The target is a bacterial ParB/Sulfiredoxin domain-containing protein.

Target sequence: MNMPLEEVLKLETRLPLHLVEISPGLEEDIRQNGIREPIEIRIREDGSMIVWDGLHRLSIAKKIGLEYVPVILVPMY

Starting nanobody sequence: EVQLVESGGGLVQPGGSLRLSCAASGRTSSIIYMAWYRQAPGKGRELVAGILKAGVTDYADSVKGRFTISRDNAKNTLYLQMNSLRPEDTAVYYCVATLLRRGARVIVLDPDEGYWGQGTLVTVSS

Folding the sequences together gives this model.
Amino acid sequence: MNMPLEEVLKLETRLPLHLVEISPGLEEDIRQNGIREPIEIRIREDGSMIVWDGLHRLSIAKKIGLEYVPVILVPMY
Amino acid sequence: EVQLVESGGGLVQPGGSLRLSCAASGRTSSIIYMAWYRQAPGKGRELVAGILKAGVTDYADSVKGRFTISRDNAKNTLYLQMNSLRPEDTAVYYCVATLLRRGARVIVLDPDEGYWGQGTLVTVSS
């Protein structure tokens, strides 16, 4: 599914996004082809969410200003 | 089992405002997603706005900047604040909820798999 980037950026992440280095090769691929592997968001029993995987893709999405990002929602327990 | 009851529909002039409410009952702790869908005469159902339990929202392009979805977790109530209403907003508005399925490996927010309210009519006419 696709989610608004500005909403995904409000979620807890496993690592702070400012610590994630952006690969120029991945950035160029995303500019040309979009994000092909969904960002993995895990949902806890209480409904809280954490970005589990895809922090490099998310950082690039923020840098280049994508409006939406593809996500997959996975129950954590 | 979840039951959803919409309220707040009515007749309003163009440029006016309405606030829709959807009261949820039953296994409300399992609700991970709620949304407003609408169906205009002669058209299919379309997503208006959705909100995940964690507060992530999405809106149809046609309502961005005019409508605001919100949720009161304590009251188990979903809201849709509708401002700057237009004749094309005329429709039956439905509340939809998606529950977390036990054992699911992936959560799918398919409205066909959700629980639906009976709908509330909004008419925007001069």

Every structure and every judgment about binding here comes from computation, not from experiment.

What happens on changing the nanobody's isoleucine 32 to leucine, in CDR1? The variant ranks higher than the starting design and becomes the reference, the design on which further trials build. Ile32 has no consistent contact with the target, whereas Leu32 rests against target Ile43. Moving the branch farther from the backbone probably helps it reach this hydrophobic neighbour. The gain comes even though binder Leu52 loses contact with target Met3, and binder Leu100 with target Pro75.

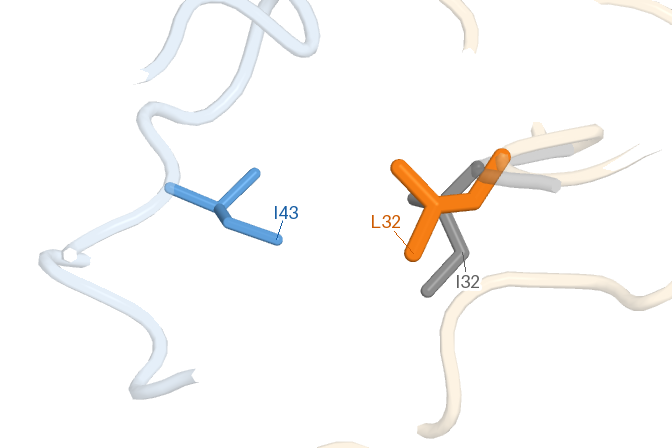
Isoleucine 32 to leucine, with the old side chain in gray, the new one in orange and target Ile43 in blue. These views use one predicted model apiece and draw its polar contacts as dashes; the discussion ignores those that don't recur across predictions.

How does changing valine 56 to proline, in CDR2, affect the design? It scores below the reference, so valine stays. Val56 lies against target Met3 and Glu7. Pro56 keeps Met3 and exchanges Glu7 for the target's Leu11 and Met49. These are reasonable partners for a nonpolar ring, so the contacts alone do not explain the drop.

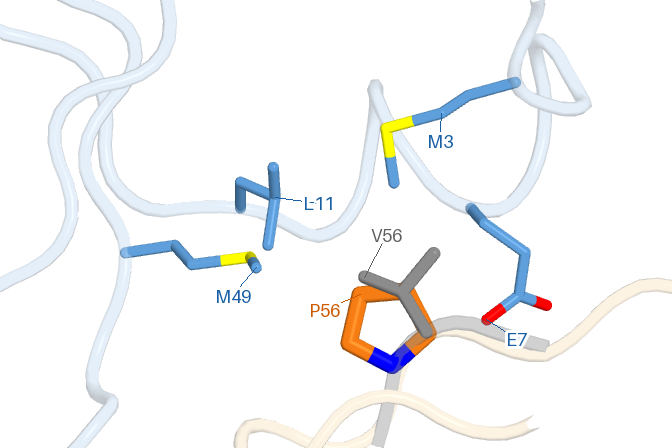
Valine 56 to proline, with target Met3, Glu7, Leu11 and Met49.

What comes of changing leucine 32 to tyrosine, in CDR1? The substitution is predicted to be very harmful and is discarded. Leu32 touches target Ile43, but with tyrosine the nanobody cannot be placed reliably on the target. A large ring with a polar tip may not fit where leucine does.

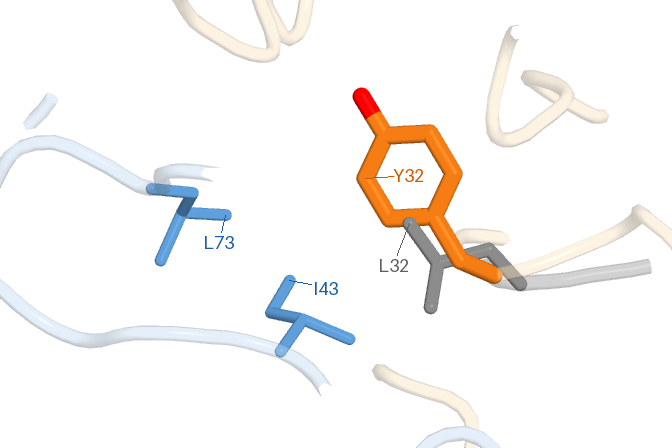
Leucine 32 to tyrosine, beside target Ile43 and Leu73.

How does threonine 57 to tyrosine, in CDR2, fare? It ranks far lower than the reference, and threonine is retained. Thr57 hydrogen-bonds through its backbone to target Glu7, while the variant has no dependable modelled complex. Tyrosine has the same backbone groups, so its bulk or its different conformational preferences may be disturbing this stretch of the loop.

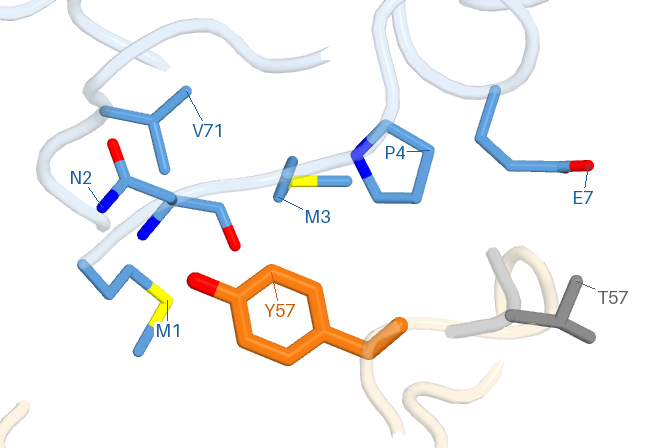
Threonine 57 to tyrosine, with target residues including Met3, Pro4 and Glu7.

What is the effect of alanine 54 to leucine, in the same loop? The variant is a much poorer predicted binder and is set aside. The methyl group of Ala54 sits against target Met49, and with leucine the arrangement of the two proteins becomes uncertain. Leucine suits methionine chemically, which suggests that the difficulty is a lack of room.

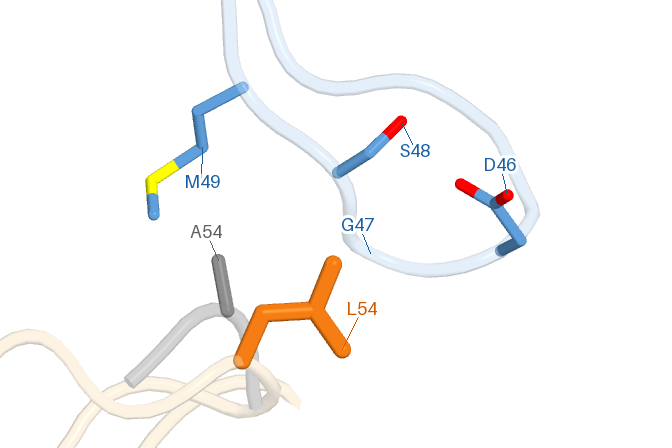
Alanine 54 to leucine, near target Asp46, Gly47, Ser48 and Met49.

Where does leucine 52 to valine, also in CDR2, leave the design? It scores far below the reference, which keeps its leucine. Leu52 contacts target Met49, but no trustworthy complex emerges for Val52. Valine is shorter and branches next to the backbone, so it plausibly falls short of the target's hydrophobic surface.

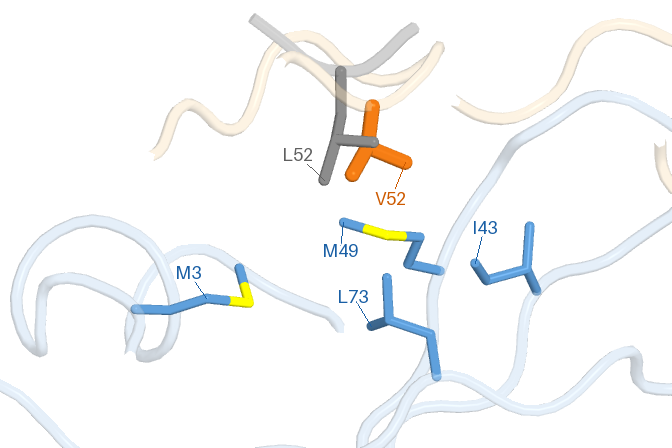
Leucine 52 to valine, with target Met3, Ile43, Met49 and Leu73.

What follows from changing the neighbouring lysine 53 to valine? The nanobody is predicted to bind much worse, so lysine remains. Lys53 lies against target Gly47, whereas the variant's position on the target is unresolved. A flexible, positively charged side chain may suit this spot next to the target's acidic Asp46 better than a short nonpolar one, although the reference shows no salt bridge there.

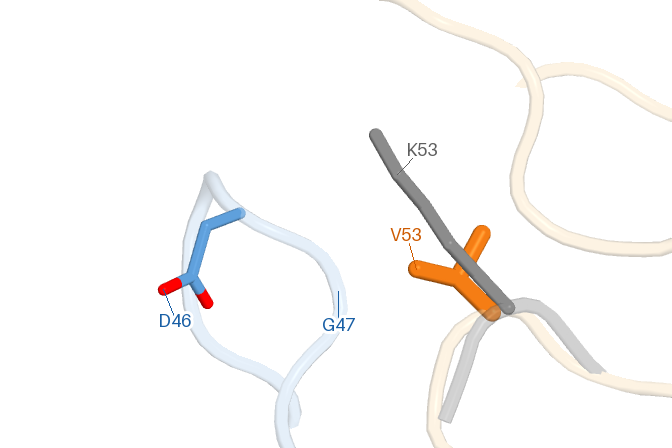
Lysine 53 to valine, beside target Asp46 and Gly47.

In CDR3, what does isoleucine 107 to phenylalanine do? This trial ranks far lower and is not carried forward. Ile107 nestles among target Ile43, Leu73 and Pro75, and its backbone hydrogen-bonds to that of Leu73. With phenylalanine, no convincing complex is predicted. Isoleucine favors an extended backbone, and a broad ring might crowd the site and disrupt that pairing.

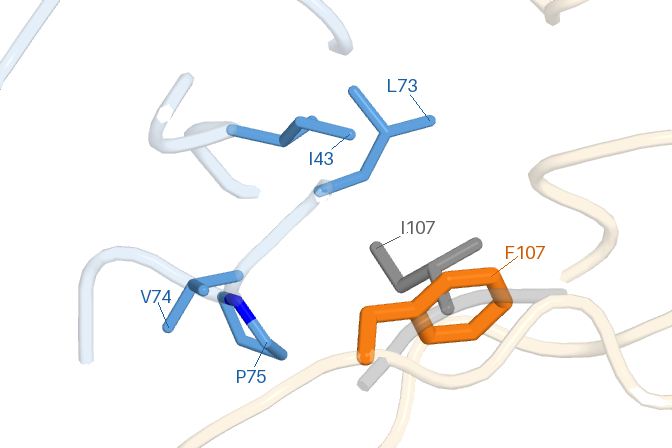
Isoleucine 107 to phenylalanine, with target Ile43, Leu73, Val74 and Pro75.

How does the design respond to arginine 105 to phenylalanine, also in CDR3? The substitution is predicted to be strongly harmful, and arginine stays. Arg105 only grazes target Val74 and Pro75, yet the variant cannot be positioned with any certainty. Such faint contacts do not explain so large a loss, which might instead reflect a change in the loop's shape.

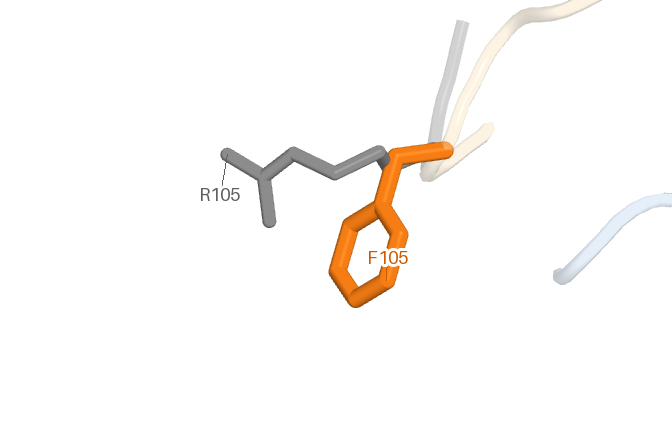
Arginine 105 to phenylalanine, with no target residue close enough to be drawn.

What about isoleucine 107 to threonine? The result is a far poorer predicted binder, leaving the reference unchanged. No reliable complex shows what becomes of the contacts with target Ile43, Leu73 and Pro75. Threonine branches as isoleucine does but is smaller and polar. Taken with the phenylalanine trial, this suggests that the site needs both hydrophobicity and a particular size and shape.

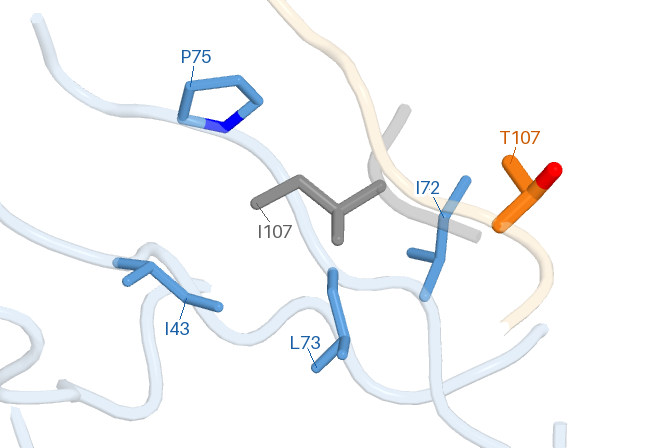
Isoleucine 107 to threonine, laid onto the earlier design's pose, with target Ile43, Ile72, Leu73 and Pro75.

One residue along in CDR3, how does valine 108 to threonine fare? It scores above the reference and takes its place. Neither Val108 nor Thr108 keeps up a contact with the target, so direct interactions do not account for the gain. A hydroxyl group may be better suited to solvent, or may steady the loop while preserving its branching.

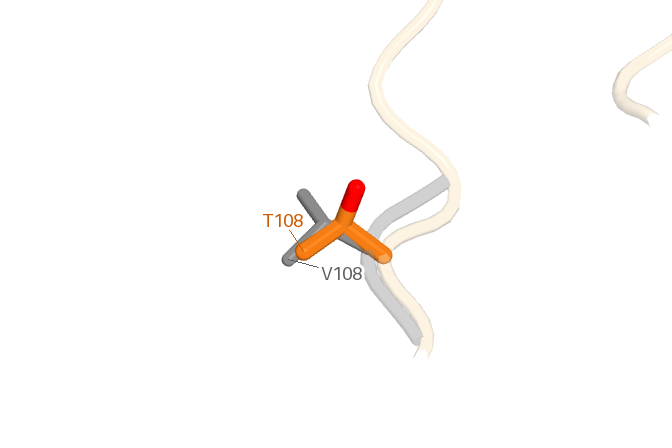
Valine 108 to threonine, with no target residue near enough to show.

With Thr108 in place, what happens on returning leucine 32 to isoleucine? The design is predicted to bind worse, so Leu32 is kept. The contact between position 32 and target Ile43 disappears, while binder Leu52 regains target Met3 and binder Leu100 regains target Pro75. This mirrors the first trial and supports the inference that reaching Ile43 is worth more than those other contacts.

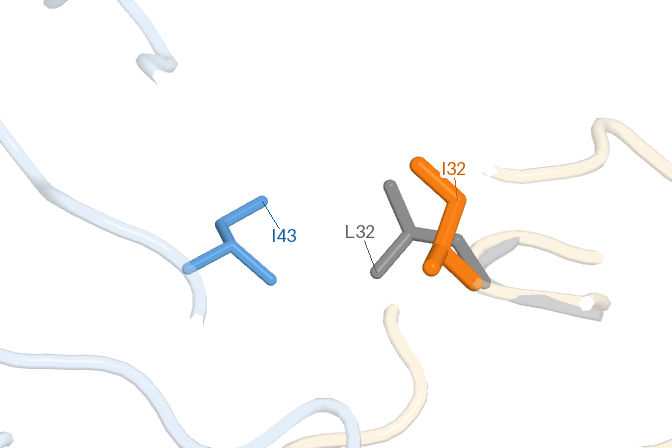
Leucine 32 to isoleucine, next to target Ile43.

What does valine 56 to isoleucine do in CDR2? The variant ranks lower and is dropped. In the current reference Val56 touches target Glu7 and Leu11, and Ile56 touches the same residues. The extra carbon finds no new partner and might cause crowding, but the contacts give no clear reason for the loss.

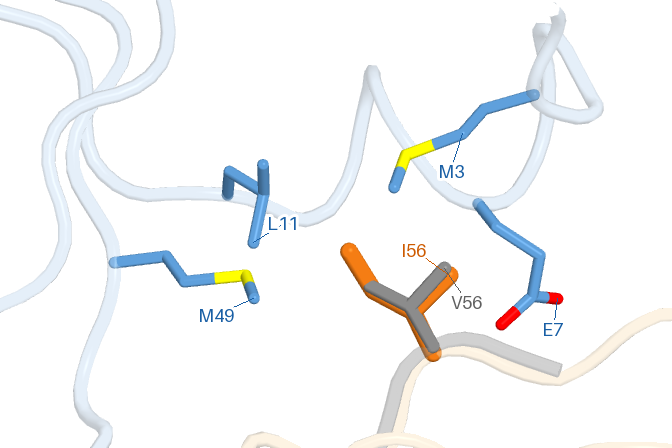
Valine 56 to isoleucine, with target Met3, Glu7, Leu11 and Met49.

How does valine 56 to proline fare now that the reference carries Thr108? The substitution is predicted to be helpful, and Pro56 joins the reference. Where valine meets target Glu7 and Leu11, proline meets Met3, Leu11 and Met49, a more hydrophobic set. Proline makes those same contacts in the earlier trial where it scores below valine, so they cannot explain the reversal. The two backgrounds differ only at position 108, which suggests that proline's value depends on context or is sensitive to variation between predictions.

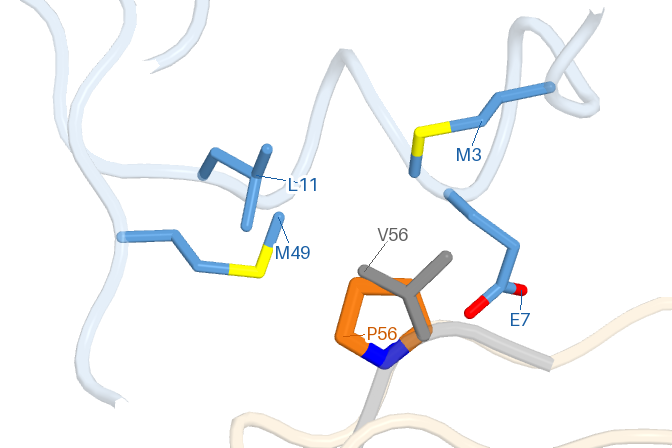
Valine 56 to proline, shown among target Met3, Glu7, Leu11 and Met49.

With Pro56 and Thr108 both present, what comes of isoleucine 107 to phenylalanine? It again scores far below the reference, and isoleucine stays. Ile107 still lies against target Ile43, Leu73 and Pro75 and pairs with the Leu73 backbone, while the variant again lacks a credible placement. The same result in two backgrounds points to a local misfit of the ring.

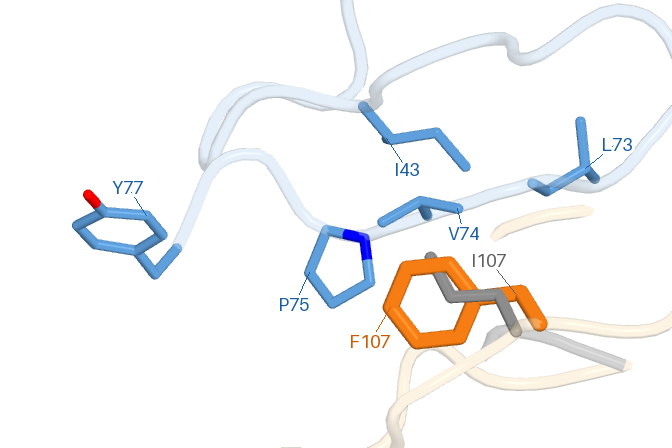
Isoleucine 107 to phenylalanine, with target Ile43, Leu73, Val74, Pro75 and Tyr77.

What is the effect of leucine 52 to phenylalanine, in CDR2? The variant is a far better predicted binder and becomes the reference. Leu52 reaches only target Met49, whereas Phe52 also reaches Met1, Met3 and Leu73. Elsewhere, binder Leu100 loses its contact with target Glu45. Flexible, sulfur-containing methionines fit well around aromatic rings, and the progression from valine through leucine to phenylalanine suggests a hydrophobic hollow that the larger side chain fills more completely.

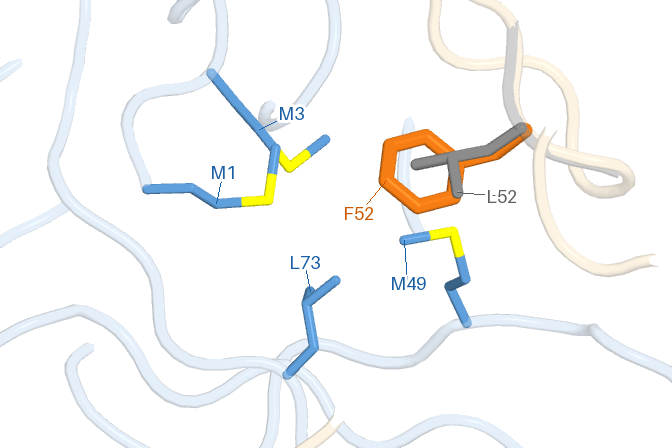
Leucine 52 to phenylalanine, with target Met1, Met3, Met49 and Leu73.

The best design overall combines isoleucine 32 to leucine, leucine 52 to phenylalanine, valine 56 to proline and valine 108 to threonine. It ranks far higher than the starting nanobody, and its interface is predicted with confidence.

Final nanobody sequence: EVQLVESGGGLVQPGGSLRLSCAASGRTSSILYMAWYRQAPGKGRELVAGIFKAGPTDYADSVKGRFTISRDNAKNTLYLQMNSLRPEDTAVYYCVATLLRRGARVITLDPDEGYWGQGTLVTVSS

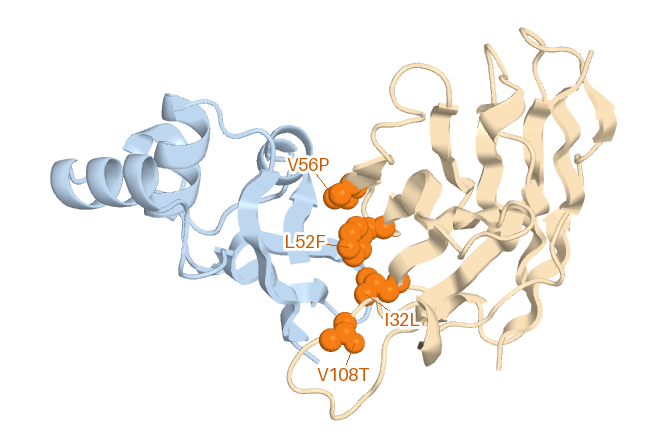
The whole final complex, with the target in pale blue, the binder in pale orange and the side chains that differ from the start as orange spheres.

Against this target, the predictions favor hydrophobic side chains matched in size to each site. Binder position 52 does best with phenylalanine among the target's methionines, position 32 with leucine against target Ile43, and position 54 with a small alanine against target Met49. Position 107 favors isoleucine, lying against target Ile43, Leu73 and Pro75 with its backbone paired to Leu73. Threonine is preferred at 108, and proline at 56 comes out ahead only with that threonine present.

Polar contacts complete the modelled interface. Binder Lys53 hydrogen-bonds to the backbone of target Asp46, and the binder's Thr57 backbone to target Glu7. Binder Asp58 and Lys64 hydrogen-bond to target Tyr68, the binder's Arg101 backbone bonds to target Tyr77, and binder Arg102 forms a salt bridge with target Glu45, though no trial tests these four positions.

The predictions argue against tyrosine at binder positions 32 or 57, phenylalanine at 105 or 107, longer aliphatic side chains at 54 or 56, valine at 52 or 53, and threonine at 107. Among the positions tried, they reward added bulk only at 52, where the target's methionines appear to leave room for it.